# Substitutions in a minibinder against a DUF3019 protein

The target was a DUF3019 domain-containing protein from Paraglaciecola.

Target sequence: MRVLLACLSMVLWNEVCAEELEFSWQIQPTVCVNQHVGAQCHFTLSVQVQNQRQQEYCVYVVTLSPQQLFCSSEALLQKDLTLTIDDNTSLLLKNVQGETFLQQPLSVKSTQRSTRFRVNNPWSLF

Starting binder sequence: GEEYDLEEAIYIILYIIQQNPGSDDEAVYERVEELFERLFEEFPEDPDETYRLAMELMRLAMPANFNEEGRRMMRRFMRMLERIYRRFRRRQ

In silico complex, binder last:
């Protein structure tokens, strides 16, 4: 965040700034690429969470039911997650009361949509 | 759906990148560069659209590390794609 630019804007605008959200996050990547339709997809993603009030929260991945990945109360957390997913799903951030504050969809994309065109494929991974 | 479409070709490249997160292996960068060149060769009709879609999908699927090394890697791939695009554009 560029605090100096924000201070200058406040002087010019003379308006009440909206309070920052209790939680915010950045997640990358949000697409897992696999080679075969229906195969499990393994990927590593990075999560950065801003937790201004330092309240306890947990992050979940939704499969058949939400599965807890980790919990924290740190003001700023950066964590790498290695996930295996087999279909589009979501990450959720919840407080200890179970209230969902953030949701991020995760998508699975396959590279093998048409097998008919694989003969003499210039895109071979070899 | 053509023989294989532009989006599928881009995801093949992104699969390689996703399998090598945080890599300093120059062979990975050389292979990806070769594939970006082939991307414009195989889809020559609209290089502007090829560039736009590749950048869009790369932003979604590129491994990120929220440190300087990860940002450097992302910039390196983006600069690579831009250089190749500009080379092909000049041939038009």
């Amino acid at each position: 965040m560029r605090v100096l630019l924000a201070c200058l804007s406040m002087v010019l605008w003379n308006e009440v700034c909206a309070e920052e959200l209790e939680f915010s996050w950045q997640i990358q990547p949000t697409v897992c690429v696999n080679q075969h339709v229906g195969a499990q997809c393994h990927f590593t993603l990075s999560v950065q969470v801003q937790n201004q009030r330092q309240q306890e929260y947990c992050v979940y991945v939704v499969t058949l039911s939400p599965q807890q990945l980790f919990c924290s109360s740190e003001a700023l957390l950066q964590k790498d997650l290695t996930l295996t997913i087999d279909d589009n799903t979501s990450l959720l951030l919840k407080n200890v009361q179970g209230e969902t504050f953030l949701q991020q969809p995760l998508s699975v994309k396959s590279t093998q949509r048409s097998t008919r065109f694989r003969v003499n494929n210039p895109w071979s991974l070899f | 759906g053509e023989e294989y479409d532009l989006e599928e070709a881009i995801y093949i490249i992104l699969y390689i990148i996703q399998q090598n997160p945080g890599s300093d292996d120059e062979a990975v960068y050389e292979r990806v560069e070769e594939l970006f060149e082939r991307l414009f060769e195989e889809f020559p009709e609209d290089p502007d659209e090829t560039y736009r879609l590749a950048m869009e999908l790369m932003r979604l699927a590129m491994p990120a590390n929220f440190n300087e090394e990860g940002r450097r890697m992302m910039r390196r791939f983006m600069r690579m794609l831009e250089r190749i695009y500009r080379r092909f554009r000049r041939r038009q």

No measurements enter this account; every structure and outcome was predicted by computation.

## Trial 1: A9G + L60D + M62A

Binder A9, in helix 1, touched target W123. In helix 3, L60 lay against target V31 and shared a backbone hydrogen bond with target T30, while the backbone of loop residue M62 bonded to target Q28. Predicted binding was weaker, and the starting design remained the parent sequence. The variant could not be placed reliably, leaving the responsible substitution unclear.

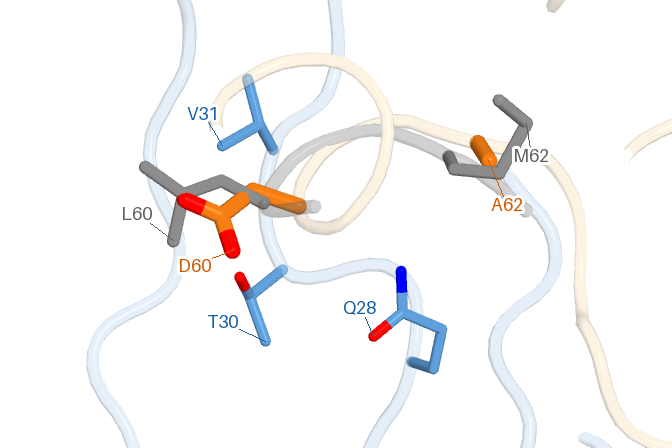
L60D + M62A near target Q28, T30 and V31, with old side chains gray, new ones orange and target residues blue. Dashes in these pictures mark polar contacts in a single prediction; the text follows the consensus of the predictions, so the two can differ.

## Trial 2: M62L + N65S + F66M

In the binder loop after helix 3, M62 bonded to target Q28, N65 had no lasting contact, and F66 nestled against target Q26, I27, Q28, S46, V47, Q48 and Q78. The modelled interaction got much weaker, with no dependable arrangement of the chains. Losing the broad aromatic ring may have contributed.

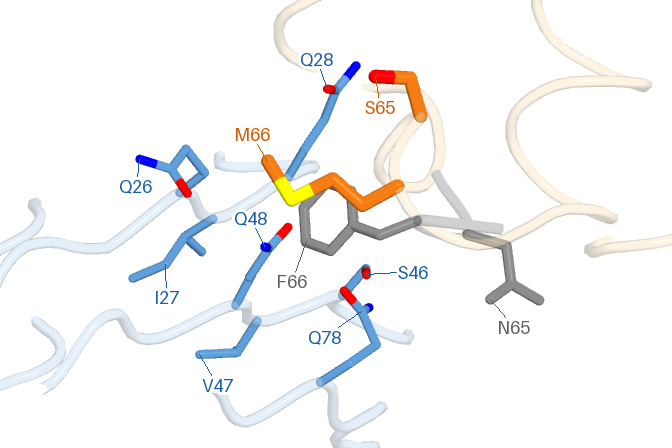
F66M + N65S with target Q26–Q28, S46–Q48 and Q78.

## Trial 3: L39S

Binder L39, in helix 2, rested on target W123. Serine was predicted to destabilize the complex greatly. Its contacts were uncertain, but a small polar side chain probably could not replace leucine's hydrophobic packing.

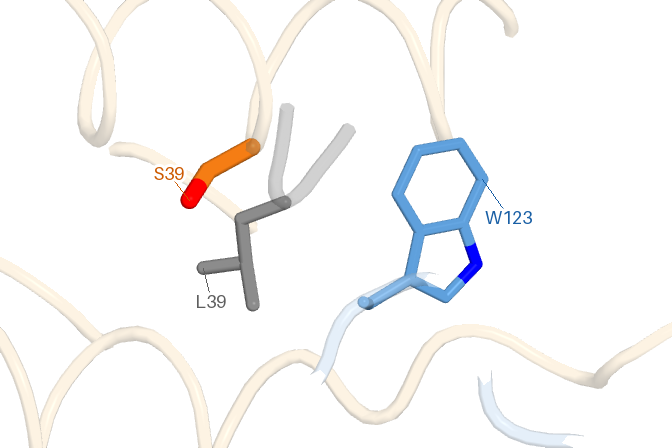
L39S beside target W123.

## Trial 4: R31V

From helix 2, binder R31 hydrogen-bonded to the backbone of target S124. The variant was inferior by the score and lacked a trustworthy placement. Valine's short side chain cannot donate a hydrogen bond, a plausible cause.

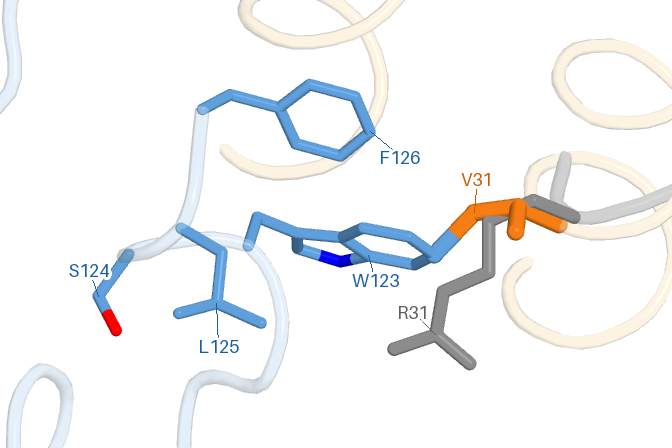
R31V near target W123–F126.

## Trial 5: I13V + R38P + R59A

Binder I13 (helix 1) and R38 (helix 2) touched target W123, and R38 also bonded to the backbone of target P122. The backbone of binder R59 (helix 3) bonded to target Q28. Predicted binding weakened. The new interface was unresolved, though proline might have distorted helix 2.

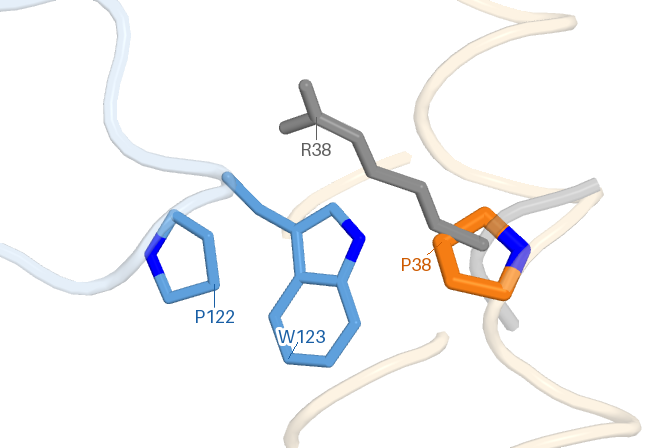
R38P beside target P122 and W123.

## Trial 6: D25S + R38Q + F66M

Binder loop residue D25 had no persistent partner, whereas R38 met target P122 and W123, and F66 covered the patch around target S46. This combination was far inferior by the score. No reliable geometry emerged; losing either arginine's reach or phenylalanine's ring could have mattered.

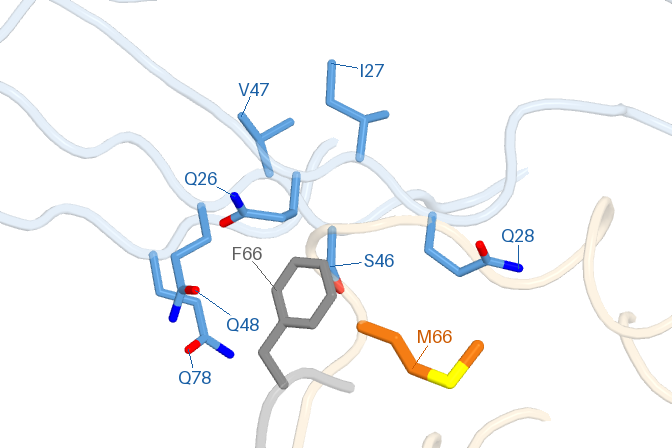
F66M, with the variant laid onto the parent sequence's pose, near target Q26–Q28, S46–Q48 and Q78.

## Trial 7: A64Q

Binder loop residue A64 sat against target Q28. With glutamine, the modelled interaction became much weaker and the binder's position uncertain. A space suited to a methyl group may have been too tight for a longer, polar side chain.

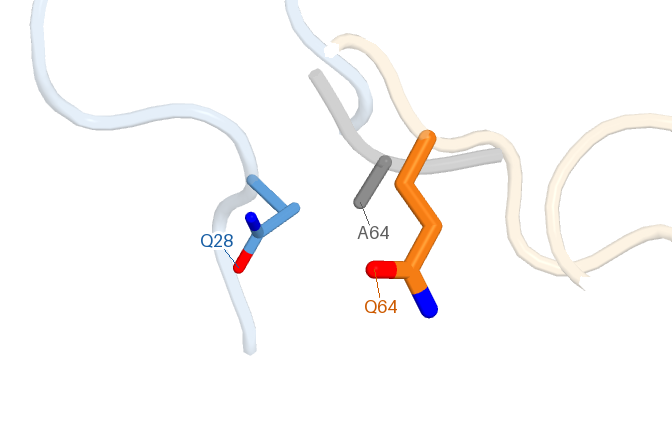
A64Q beside target Q28.

## Trial 8: E3Q + E8D + L39F

Binder loop residue E3 touched target F117, and binder L39 touched target W123. In helix 1, E8 bonded to the backbone of target R113 and formed a salt bridge with target R118. The substitutions were predicted to destabilize the complex severely, and new contacts could not be assigned. Aspartate's shorter reach and phenylalanine's bulk were both possible causes.

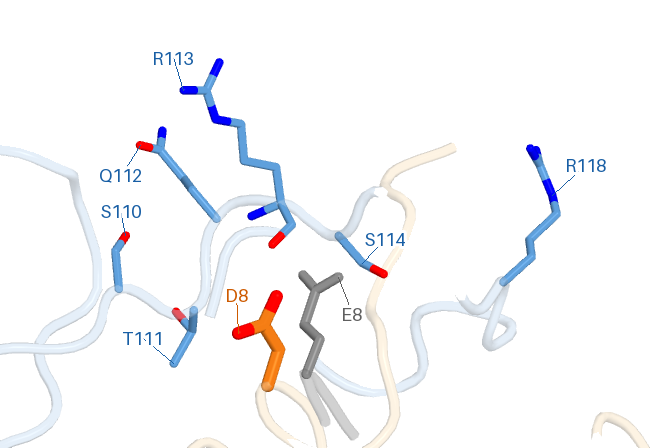
E8D with target S110–S114 and R118.

## Trial 9: L35F + E42R + F66Y

In binder helix 2, L35 lay on target W123, and E42 grazed target P122 and W123. Binder F66 occupied its patch around target S46. Predicted binding was weaker. F35 still met target W123, R42 found no steady partner, and Y66 retained only target S46 and Q78. Tyrosine's hydroxyl may have hindered the ring's fit, although its effect was not isolated.

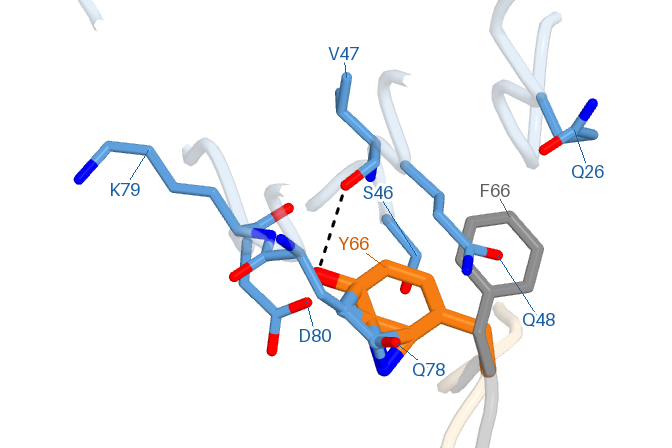
F66Y with target Q26, S46–Q48 and Q78–D80.

## Trial 10: D5E + A9G + L60D

Binder loop residue D5 brushed target R113, A9 touched target W123, and L60 engaged target T30 and V31. Predicted binding was much stronger, and this variant became the parent sequence.

The binder shifted. E5 lightly touched target R113 and R116, G9 had no stable contact, and D60 made backbone-to-backbone hydrogen bonds with both target T30 and V31. Binder I12 gained packing against target F117, and R31 against target W123. Better backbone pairing with the target strand may have helped, but no substitution could be credited alone. Trial 1 shared A9G + L60D, so the difference lay in adding D5E, keeping M62, or both.

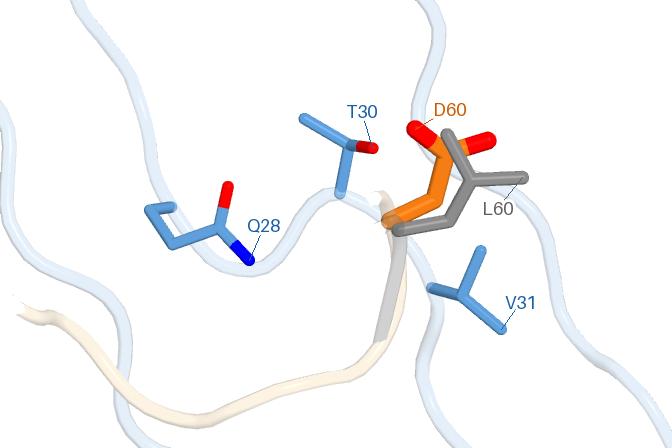
L60D near target Q28, T30 and V31.

## Trial 11: E8S + Q18R + R31M

Three binder residues hydrogen-bonded to the target backbone: E8 at target R113, Q18 (helix 1) at target V31 and V33, and R31 now at target W123. Q18 also leaned on target V33, and R31 on target W123. The modelled interaction got far weaker, leaving no credible placement. Glutamine can both donate and accept hydrogen bonds, so replacing it with donor-only arginine was one possible cause.

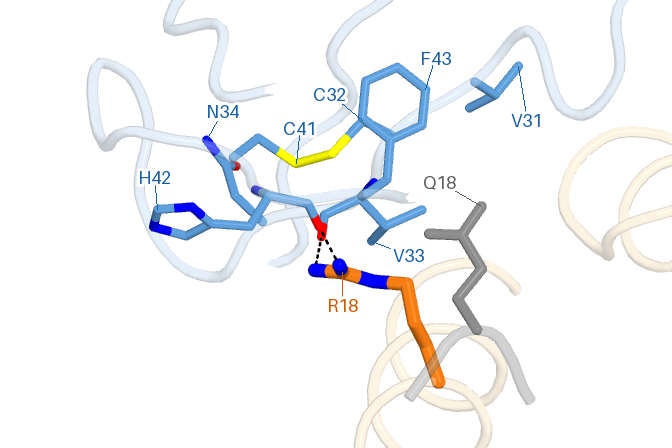
Q18R with target V31–N34 and C41–F43.

## Trial 12: L35I + A61R + M62Y

Binder L35 no longer had a consistent contact, A61 (helix 3) touched target V31, and M62 bonded to target Q28. By the score, the variant was far inferior. Its interface was undetermined, though arginine or tyrosine might have crowded the target strand.

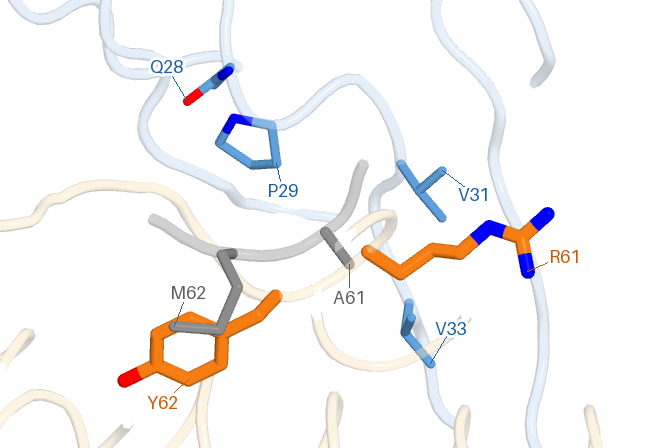
A61R + M62Y near target Q28, P29, V31 and V33.

## Trial 13: M62A

Binder M62 held target Q28 through a backbone hydrogen bond. Alanine was predicted to destabilize the complex greatly. A62 only skimmed target Q28 and P29, and binder F66 lost target I27 and Q28. Methionine's side chain probably helped shape the loop, positioning both its own backbone and the nearby ring.

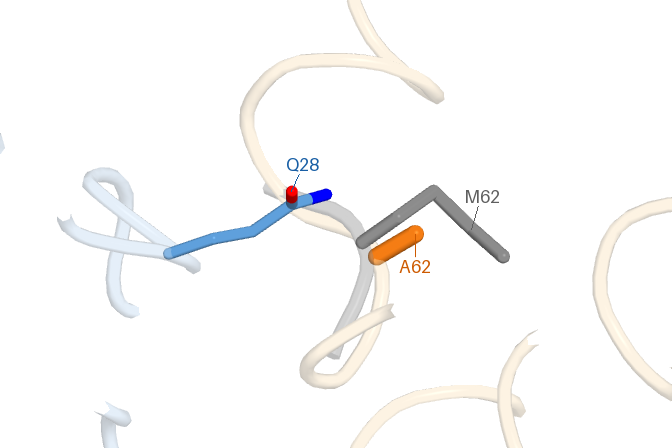
M62A beside target Q28.

## Trial 14: E8D + R31A + A61S

Binder E8 and R31 bonded to the backbones of target R113 and W123, respectively, while A61 rested on target V31. Predicted binding was far weaker. The model gave no firm contacts, but shortened hydrogen-bonding side chains or a hydroxyl beside the target valine could have been responsible.

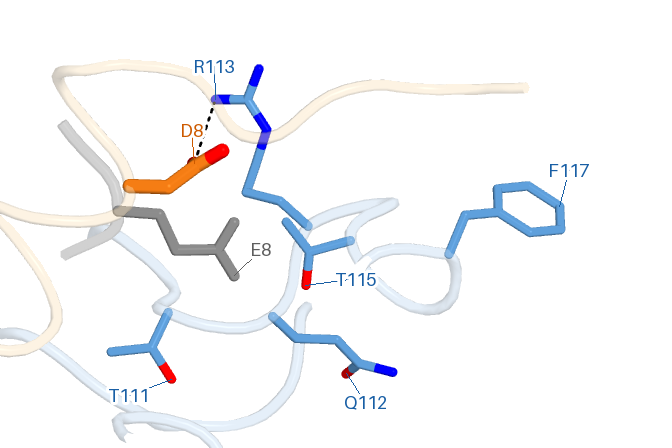
E8D near target T111–R113, T115 and F117.

## Trial 15: F66M

The ring of binder F66 contacted target Q26, I27, Q28, S46, Q48 and Q78. The modelled interaction became much weaker. M66 kept only target Q48, and binder R31 lost its packing on target W123. Together with trials 2, 6 and 9, this suggested that the patch suited a flat, nonpolar ring better than a flexible chain or, less certainly, a hydroxylated ring.

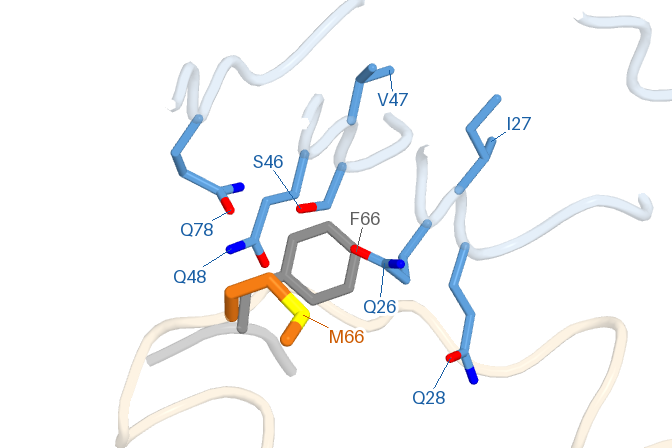
F66M with target Q26–Q28, S46–Q48 and Q78.

## Trial 16: L35G

Binder L35, in helix 2, lacked a regular target partner. Predicted binding was essentially unchanged, and the parent sequence was retained. The binder moved, with G35 just reaching target W123. Binder Y4 gained target P122, and I12 and R38 gained target W123, while I12 lost target F117 and R31 stopped packing on target W123. These changes may have offset one another.

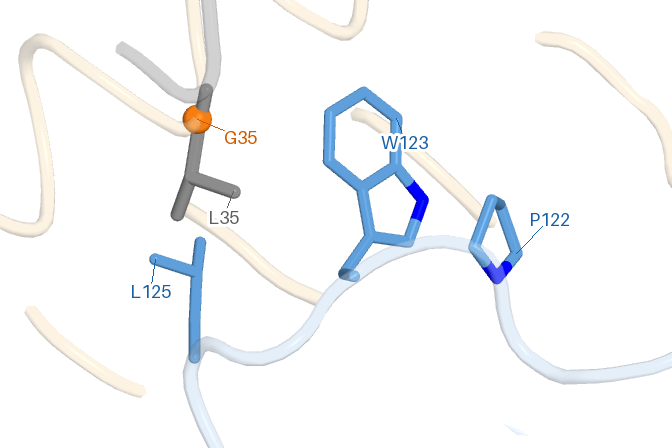
L35G near target P122, W123 and L125.

## Trial 17: I12P

Binder I12, in helix 1, lay against target T111 and F117. The variant was superior by the score and became the parent sequence.

In a shifted complex, P12 kept only target T111. Binder Y11 exchanged target V33 for target S110, and Y15 gained target T111. Packing was lost between binder R31 and target W123, and between binder F66 and target Q26. Proline usually disrupts helices, but here it may have repositioned the neighboring tyrosines favorably; the contacts alone did not explain the gain.

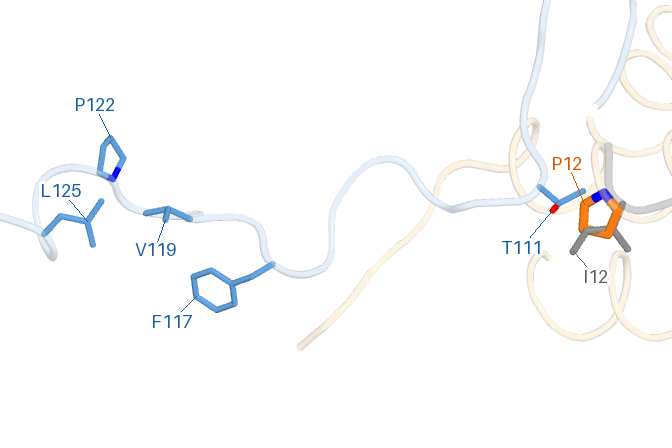
I12P with target T111, F117, V119, P122 and L125.

## D5E + A9G + I12P + L60D

The best design combined the substitutions of trials 10 and 17. Its interface was confidently modelled, and its predicted binding was much stronger than that of the starting design.

Final binder sequence: GEEYELEEGIYPILYIIQQNPGSDDEAVYERVEELFERLFEEFPEDPDETYRLAMELMRDAMPANFNEEGRRMMRRFMRMLERIYRRFRRRQ

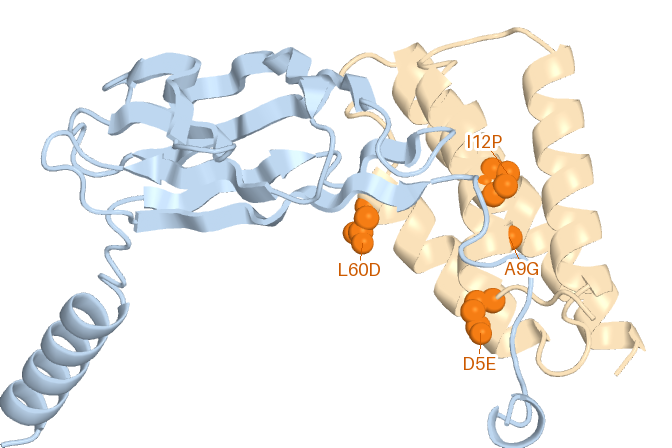
The whole final complex, with the target pale blue, the binder pale orange and side chains differing from the start as orange spheres.

The predictions favored a binder that hydrogen-bonded along target Q28–V33. The backbones of binder R59 and M62 engaged target Q28, that of D60 paired with target T30, and the Q18 amide reached the backbone of target V31 and V33. Compact binder residues fitted close to the surface, A61 at target V31 and P12 at target T111. Aromatic binder residues supplied further packing: Y4 on target R113, Y11 on target K109 and S110, Y15 on target V33, Q35 and T111, and F66 on target S46.

Single substitutions in the binder argued for keeping methionine at 62, phenylalanine at 66 and a small residue at 64. R31V and L39S were also disfavored in the starting design, although neither position remained in the final interface, whereas position 35 tolerated glycine. The predictions discouraged replacing Q18 or A61 more tentatively, because those positions were changed only alongside others.